Designing a nanobody against a DUF2623 domain-containing protein

The site on this DUF2623 domain-containing protein from Enterobacterales poses a problem of mixed chemistry. Its helices present nonpolar side chains close to charged and polar ones, so a binder must cover the greasy surface without stranding groups that need water or a hydrogen-bond partner. All structures and binding effects described here are computed, not measured.

Target sequence: MKNHFGDGILAGLQASTPQSMSDIRHYCDDYRRGYVCGYAHQRASLRGRQQAAFEAGQLCRRYGLMRDIVAEFFTDVSNPSLVAWFYAGYNQSP

Starting nanobody (VHH): DVQLVESGGGSVQAGGSLRLSCAASGRTFGIQVMAWFRQAPGKEREFVVAIALSNGDSSYADSVKGRFTISVDNAKDTVYLQMNSLKPEDTAVYYCAAFIRSLRGGRVREYWGLGTQVTVSS

The two are predicted to dock like this:
Amino acid sequence: MKNHFGDGILAGLQASTPQSMSDIRHYCDDYRRGYVCGYAHQRASLRGRQQAAFEAGQLCRRYGLMRDIVAEFFTDVSNPSLVAWFYAGYNQSP
Amino acid sequence: DVQLVESGGGSVQAGGSLRLSCAASGRTFGIQVMAWFRQAPGKEREFVVAIALSNGDSSYADSVKGRFTISVDNAKDTVYLQMNSLKPEDTAVYYCAAFIRSLRGGRVREYWGLGTQVTVSS
Repeated sequence: MKNHFGDGILAGLQASTPQSMSDIRHYCDDYRRGYVCGYAHQRASLRGRQQAAFEAGQLCRRYGLMRDIVAEFFTDVSNPSLVAWFYAGYNQSP
Repeated sequence: DVQLVESGGGSVQAGGSLRLSCAASGRTFGIQVMAWFRQAPGKEREFVVAIALSNGDSSYADSVKGRFTISVDNAKDTVYLQMNSLKPEDTAVYYCAAFIRSLRGGRVREYWGLGTQVTVSS
């Protein structure tokens, strides 16, 4: 089965809580990146963009993703602090 | 690098229907997901529906399931949103979004349209 960035996005957009490591480990990095991005959009609608970016950073580290690639999603010239929230979340994750 | 243009918004009475279009142009070859979001005044932008272009899988917000249908015209890089049984709560600016995987490193990029207004009166 091919793993897809798009499938990850769709799953993340629907997720009320993040997938566990026991589930996500079966998916490739493309899926995991899509999932983090989709989840961030879902959380932004509920908790605002800053909190969503922070949570995305935590998931990025938890899922073993390269932080700089995922951070690009949060690089927004109209909201330059957003990527800083992402890195704060990444650095706080155990 | 990608431009998204929404059309088809307008005013309808509750129970009515509208069909939105989103045409993508520019460097569209990497688009993996097309989606619709909406934003009512004073609220955060919220997810409505998305479709994965690789396999046609779609995902709908619970509030629109059974009433809204997304479809794709692959030949035109255009997605459509058929909105039936409209309610006053559907009143919002509707934005088209495209999620792109870059050819290098799996970078995530997203592009947004300027939005189209949908107003549903009771």

Residues are numbered sequentially along each chain, not by an antibody scheme. The nanobody initially engages the target through its three binding loops, CDR1 to CDR3, and several framework residues. Each round makes replacements in the incumbent, the best design so far, and is judged against it.

1. Judge the V33M+R101K+R107L variant: does binding drop? Prediction: Yes, sharply. In the incumbent, V33 of CDR1 rests against the target's G6 and I9, while R101 and R107 of CDR3 form salt bridges with the target's D30 and E72. The variant cannot be placed reliably. Methionine may crowd a close fit, and leucine cannot pair with an acid, but no single replacement can be blamed. The starting design stays.

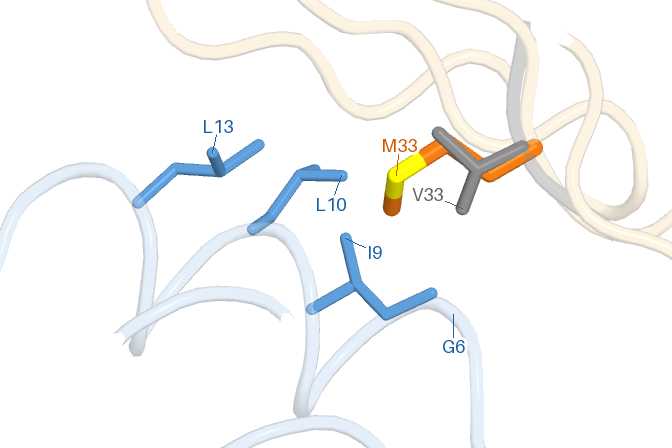
V33M near target G6, I9, L10 and L13, with the variant laid onto the earlier pose; in close-ups the old side chain is gray, the new one orange and the target's residues blue. These views use one predicted model apiece and draw its polar contacts as dashes; a bond that most other predictions lack is treated as absent in the text.

2. Should F99Y be avoided? Prediction: Yes, binding drops steeply. F99 in CDR3 nestles against the target's I9, H41 and F73, whereas the tyrosine variant has no dependable binding position. The only addition is a hydroxyl, which suggests that this largely nonpolar spot tolerates polar groups poorly. F99 is kept.

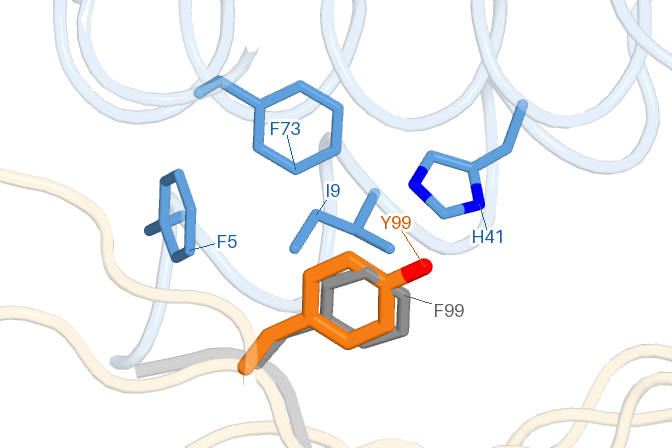
F99Y with target F5, I9, H41 and F73.

3. Suppose G106A were introduced. What would happen to binding? Prediction: It would probably weaken. The backbone of G106 in CDR3 hydrogen-bonds to the target's R33, and with alanine the model is unsure how the proteins meet. Glycine allows close approaches and backbone angles that other residues resist, and the loop may need that freedom. G106 remains.

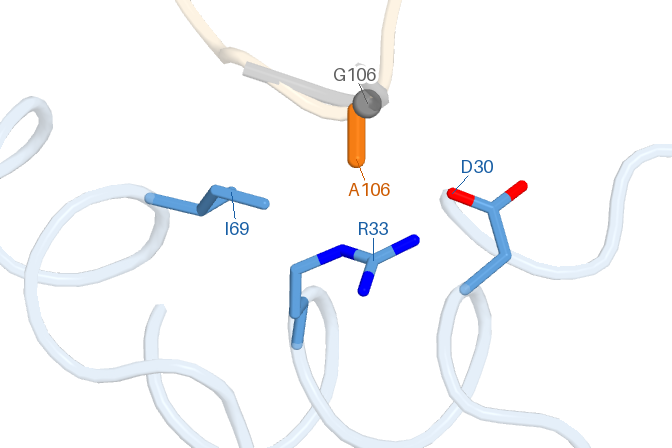
G106A with target D30, R33 and I69.

4. Is the D57N variant worse at binding than the incumbent? Prediction: No, it is better. D57 in CDR2 holds a negative charge close to the target's D7, also an acid. Asparagine is about the same size but neutral, and its amide can donate a hydrogen bond. A likely repulsion gives way to a hydrogen bond with D7, and the binder's A52 gains contact with the target's G6. This variant becomes the incumbent.

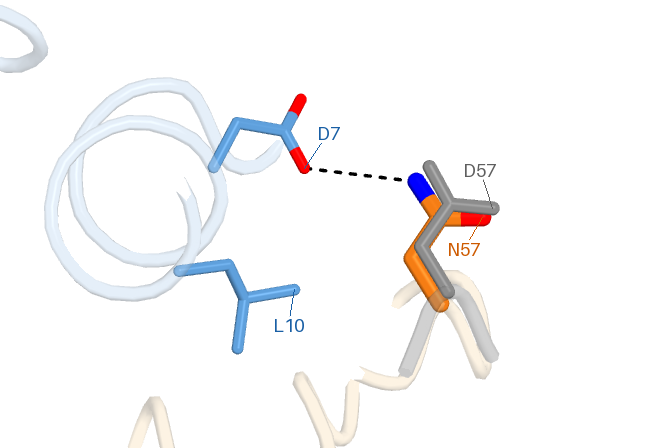
D57N with target D7 and L10.

5. Judge N55S+N57S+V108T: does binding fall? Prediction: Yes, it falls. In CDR2, serine at 55 preserves the hydrogen bond to the target's D7, but serine at 57 loses its own and only grazes D7 and L10. In CDR3, T108 meets the target's F5 and F73 as valine does. The binder also loses R109's salt bridge to E72 and E110's contact with F73. Serine's short reach at 57 is a plausible cause, though not an isolated one. The incumbent stands.

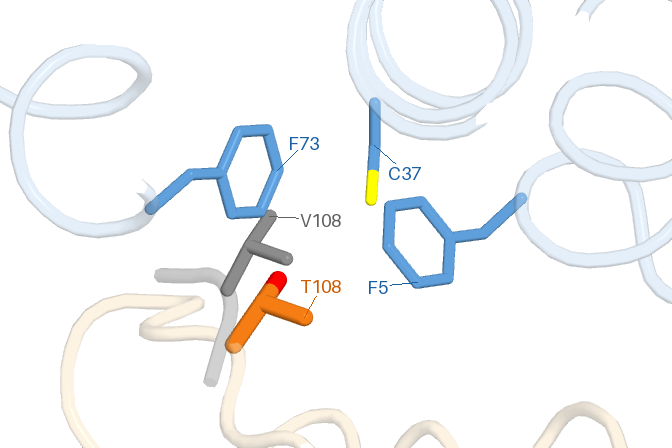
V108T with target F5, C37 and F73.

6. Should R107I be avoided? Prediction: Yes, it lowers binding. Isoleucine lies against the target's C37, E72 and F73 but cannot reproduce arginine's salt bridge to E72. The binder's R109 loses its bridge to that acid too, and R101 loses its packing against the target's D30. The added nonpolar contact apparently does not repay these losses, so R107 is retained.

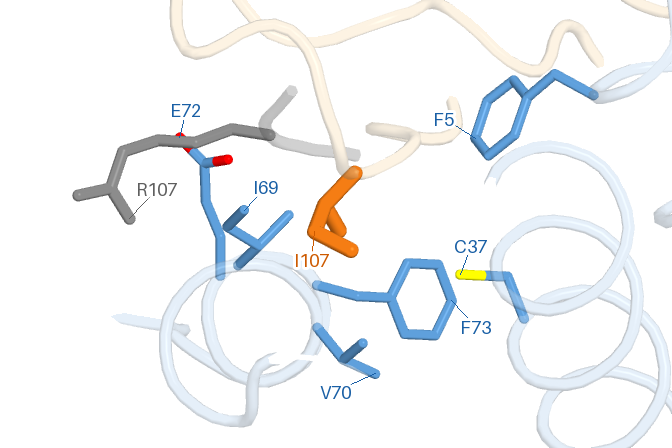
R107I with target C37, E72 and F73, the old binder laid onto the new pose.

7. Suppose R107G+R109Y+E110N were introduced into CDR3. How would binding respond? Prediction: It would probably decline. Both arginines pair with the target's E72, and their replacements merely brush the surface. N110 keeps a hydrogen bond to the target's H41 but gives up F73. The binder's E44 and R101 also lose packing against S45 and D30, respectively. Leaving E72 without these positive partners may explain the decline, although the replacements are not separated. None is adopted.

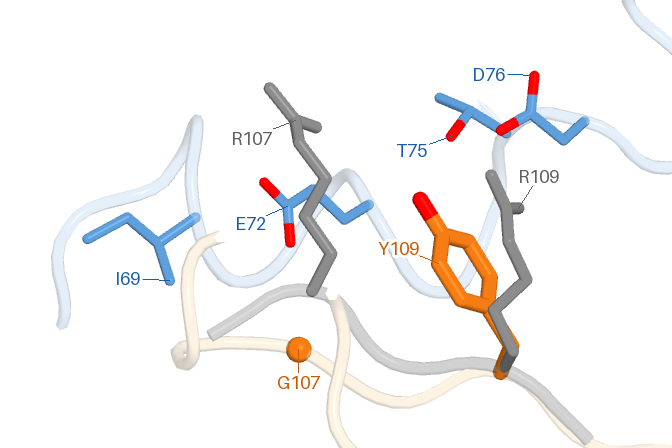
R107G and R109Y with target I69, E72, T75 and D76, the old binder laid onto the new pose.

8. Is N55S+N57G+R109S worse at binding than the incumbent? Prediction: Yes, much worse. The incumbent's N55 and N57 hydrogen-bond to the target's D7, and R109 pairs with E72. No credible arrangement emerges for the variant. Serine at 55 still reaches D7 in round 5, so suspicion falls more on the missing side chain at 57 and the missing charge at 109. The incumbent is unchanged.

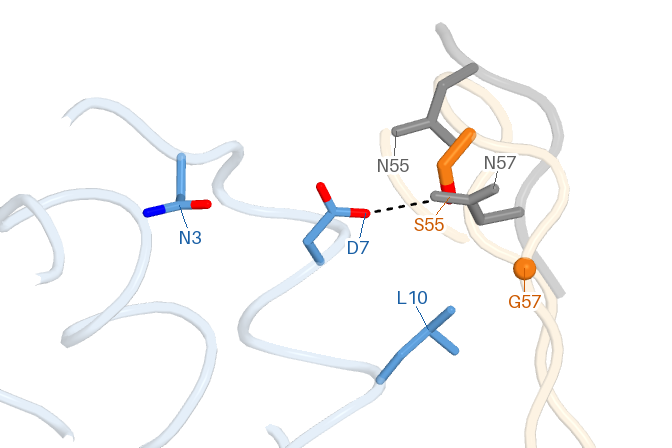
N55S and N57G with target N3, D7 and L10.

9. Judge the F99N variant: does binding drop? Prediction: Yes, by a wide margin. The incumbent's F99 contacts the target's I9 and H41, while asparagine reaches I9 alone. A small polar amide probably fills this space poorly and is costly to bury. Together with round 2, this points to a need for a ring without polar groups. F99 stays.

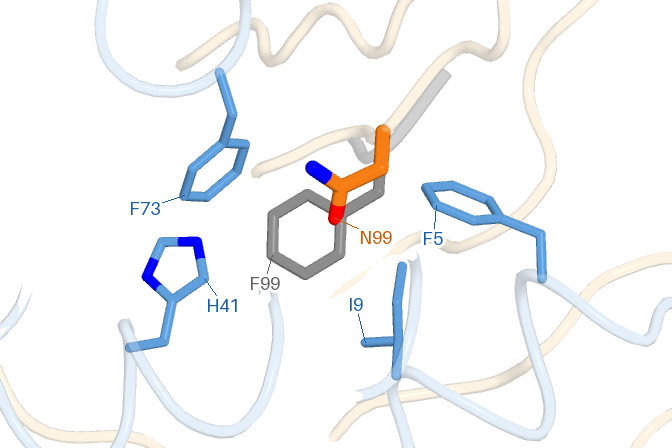
F99N with target F5, I9, H41 and F73.

10. Should V33N+F99D+G106K be avoided? Prediction: Yes, binding drops heavily. Polar groups replace the binder's nonpolar contacts with the target's G6, I9 and H41. Lysine also brings bulk and positive charge where G106 skims the target's I69 and positively charged R33. Any of these could hurt, and the modelled complex is too uncertain to say which. All are discarded.

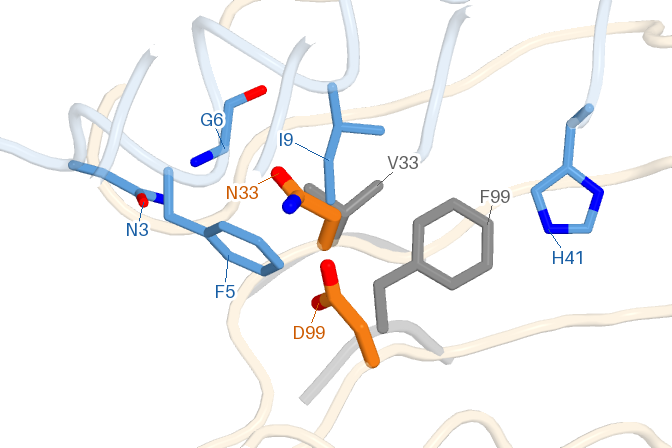
F99D and V33N with target F5, G6, I9 and H41, the variant laid onto the earlier pose.

11. Suppose R109P were introduced. What would happen to binding? Prediction: It would probably weaken. The salt bridge to the target's E72 disappears, and proline makes no lasting contact. Packing is also lost from the binder's E44, A52 and R101 to the target's S45, G6 and D30, respectively. Such scattered losses suggest that proline's rigid backbone may shift the fit, beyond removing a charge. R109 is kept.

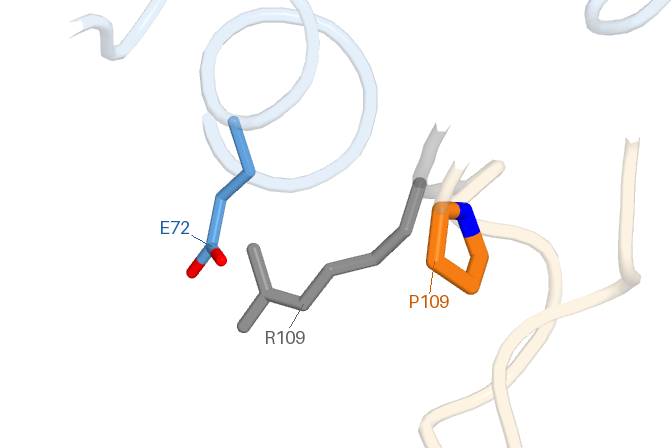
R109P with target E72.

12. Is the R101N variant worse at binding than the incumbent? Prediction: No, they are comparable. R101 contacts the target's F5 and pairs with D30, but also sits near the like charge of R33. Asparagine keeps F5, hydrogen-bonds to D30 and removes that repulsion, so gain and loss may cancel. Elsewhere, the binder's S59 gains packing against Q14, while A52 loses G6 and N57 loses its bond to D7. The incumbent keeps its place.

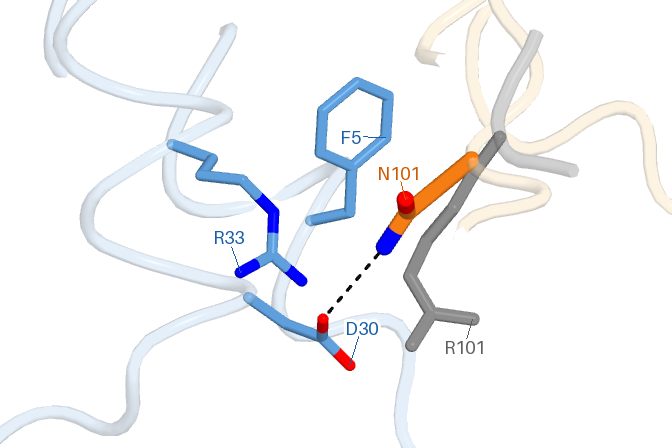
R101N with target F5, D30 and R33.

13. Judge the Q32K variant: does binding drop? Prediction: No, it climbs. At this CDR1 position, glutamine and lysine both lie against the target's N3 and F5 and make a backbone hydrogen bond to N3. Lysine's long carbon chain can cover a ring while its charge stays in water, but the unchanged contacts do not explain the gain. Q32K joins D57N in the incumbent.

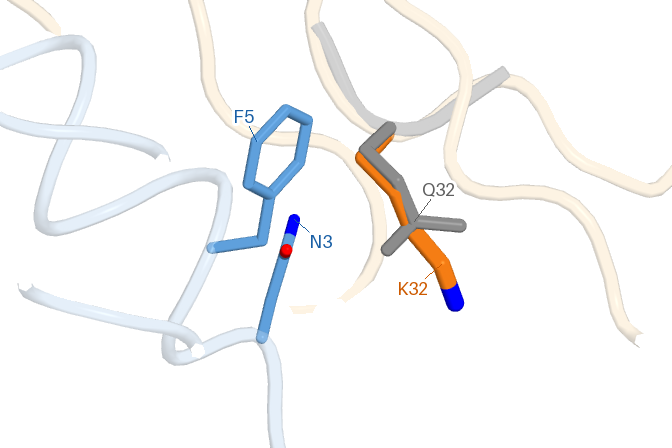
Q32K with target N3 and F5.

14. Should V108T on its own be avoided? Prediction: Not necessarily; it is roughly neutral. Threonine has valine's branched shape and preserves the contacts with the target's F5 and F73, so shape may matter more here than strict hydrophobicity. Although the background now includes Q32K, this hints that the loss in round 5 owes more to the serines. V108 remains.

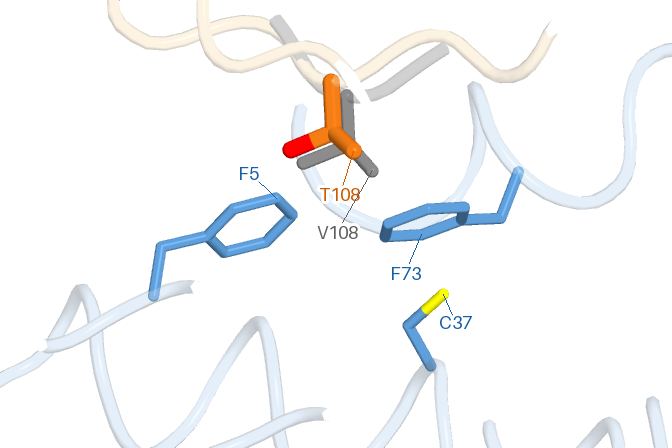
V108T with target F5, C37 and F73.

15. Suppose L53R+S54G+S102D were introduced. What would happen to binding? Prediction: It would likely improve. In CDR2, R53 keeps leucine's backbone hydrogen bond to the target's N3. Where S54 simply touches the target's M1, G54 forms a hydrogen bond between the two backbones, perhaps because glycine allows a closer approach. Position 102 in CDR3 has no persistent contact before or after, and the binder's V108 gains a backbone hydrogen bond to E72. The credit cannot be divided, and all three replacements enter the incumbent.

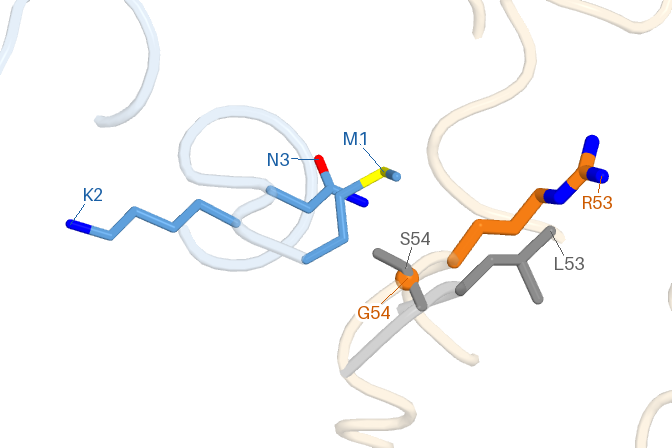
S54G and L53R with target M1, K2 and N3.

16. Is the A50V variant worse at binding than the incumbent? Prediction: Yes, it is worse. A50 in CDR2 only just reaches the target's L10 and L13, and valine makes fuller contact with both. However, the binder's A52 loses L10, and V108 loses its backbone bond to E72. The extra bulk may prop the surfaces apart, so filling a small gap need not help. A50 is retained.

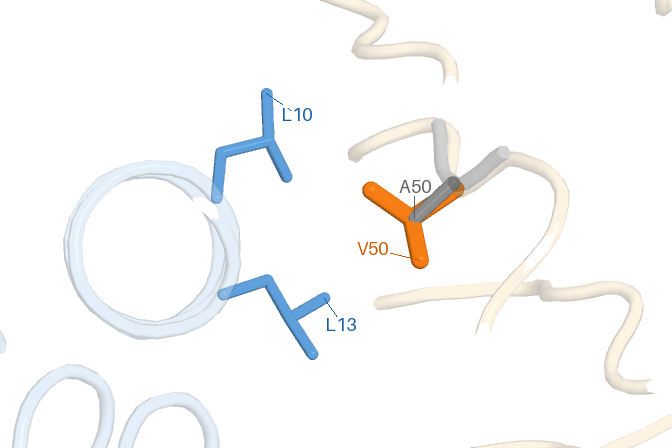
A50V with target L10 and L13.

17. Judge V33I+G54S+N57I: does binding fall? Prediction: Yes, severely. The variant enlarges the side chain facing the target's G6 and I9, restores serine where glycine bonds to M1, and removes a hydrogen-bond donor beside D7. Its placement is unresolved, so the cause is uncertain. Earlier incumbents tolerate S54, which makes the isoleucines the likelier suspects. The incumbent stands.

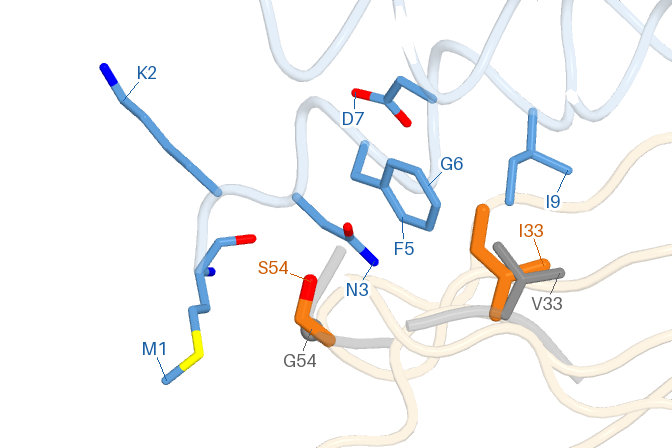
V33I and G54S with target M1, G6, D7 and I9, the variant laid onto the earlier pose.

18. Should F99N be avoided in the present incumbent? Prediction: Yes, binding drops sharply. As in round 9, asparagine keeps the target's I9 but loses H41, and here the binder's V108 also loses its backbone bond to E72. The gains made elsewhere do not appear to make the ring dispensable. F99 is kept.

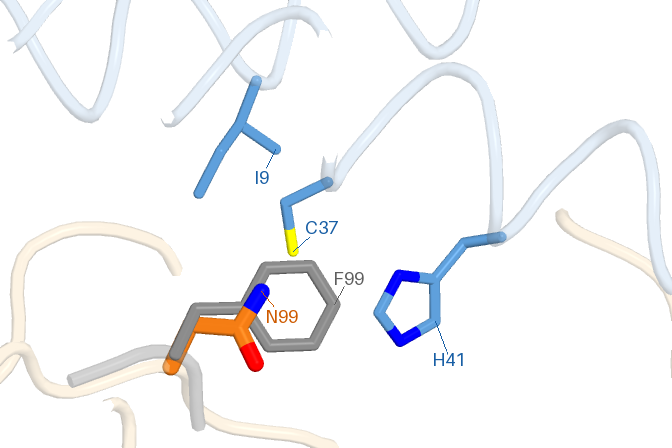
F99N with target I9, C37 and H41.

The best design overall carries Q32K+L53R+S54G+D57N+S102D. It is predicted to bind far better than the start, with a confidently modelled interface.

Final sequence: DVQLVESGGGSVQAGGSLRLSCAASGRTFGIKVMAWFRQAPGKEREFVVAIARGNGNSSYADSVKGRFTISVDNAKDTVYLQMNSLKPEDTAVYYCAAFIRDLRGGRVREYWGLGTQVTVSS

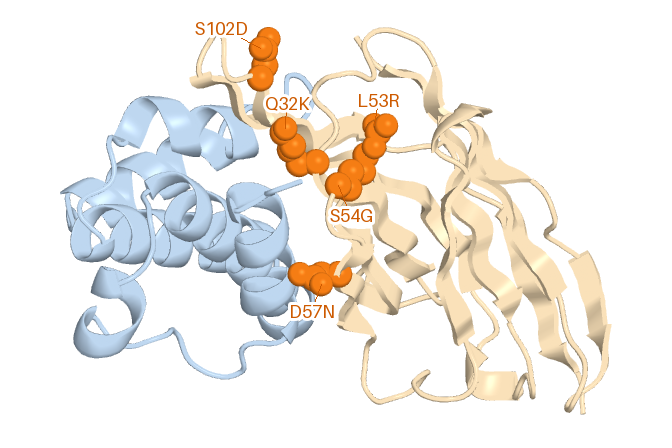
The whole final complex, with the target pale blue, the binder pale orange and the side chains that differ from the start as orange spheres.

The predictions favor a close-fitting nonpolar core. The binder's F99 covers the target's I9 and H41, V33 meets G6 and I9, and V108, where threonine also serves, meets F5 and F73. Valine is the safe choice at 33, though its alternatives appear only in combinations. In the framework, F37 and W112 flank the target's H41, which also hydrogen-bonds to E110, and F47 covers L13.

Around this core, the predictions favor neutral donors at binder positions 55 and 57 facing the target's D7, lysine at 32 beside N3 and F5, and the R53, G54 and D102 combination, with its backbone bonds to N3 and M1. The binder's S59 and Y60 hold the target's Q14. Position 101 accepts arginine or asparagine as a partner for D30. Arginines at 107 and 109 are preferred to the alternatives tried, although the final model no longer shows their salt bridges to E72.

The predictions argue against an acid next to the target's D7, a polar group at binder position 99, proline at 109, and added bulk at 50 or 106.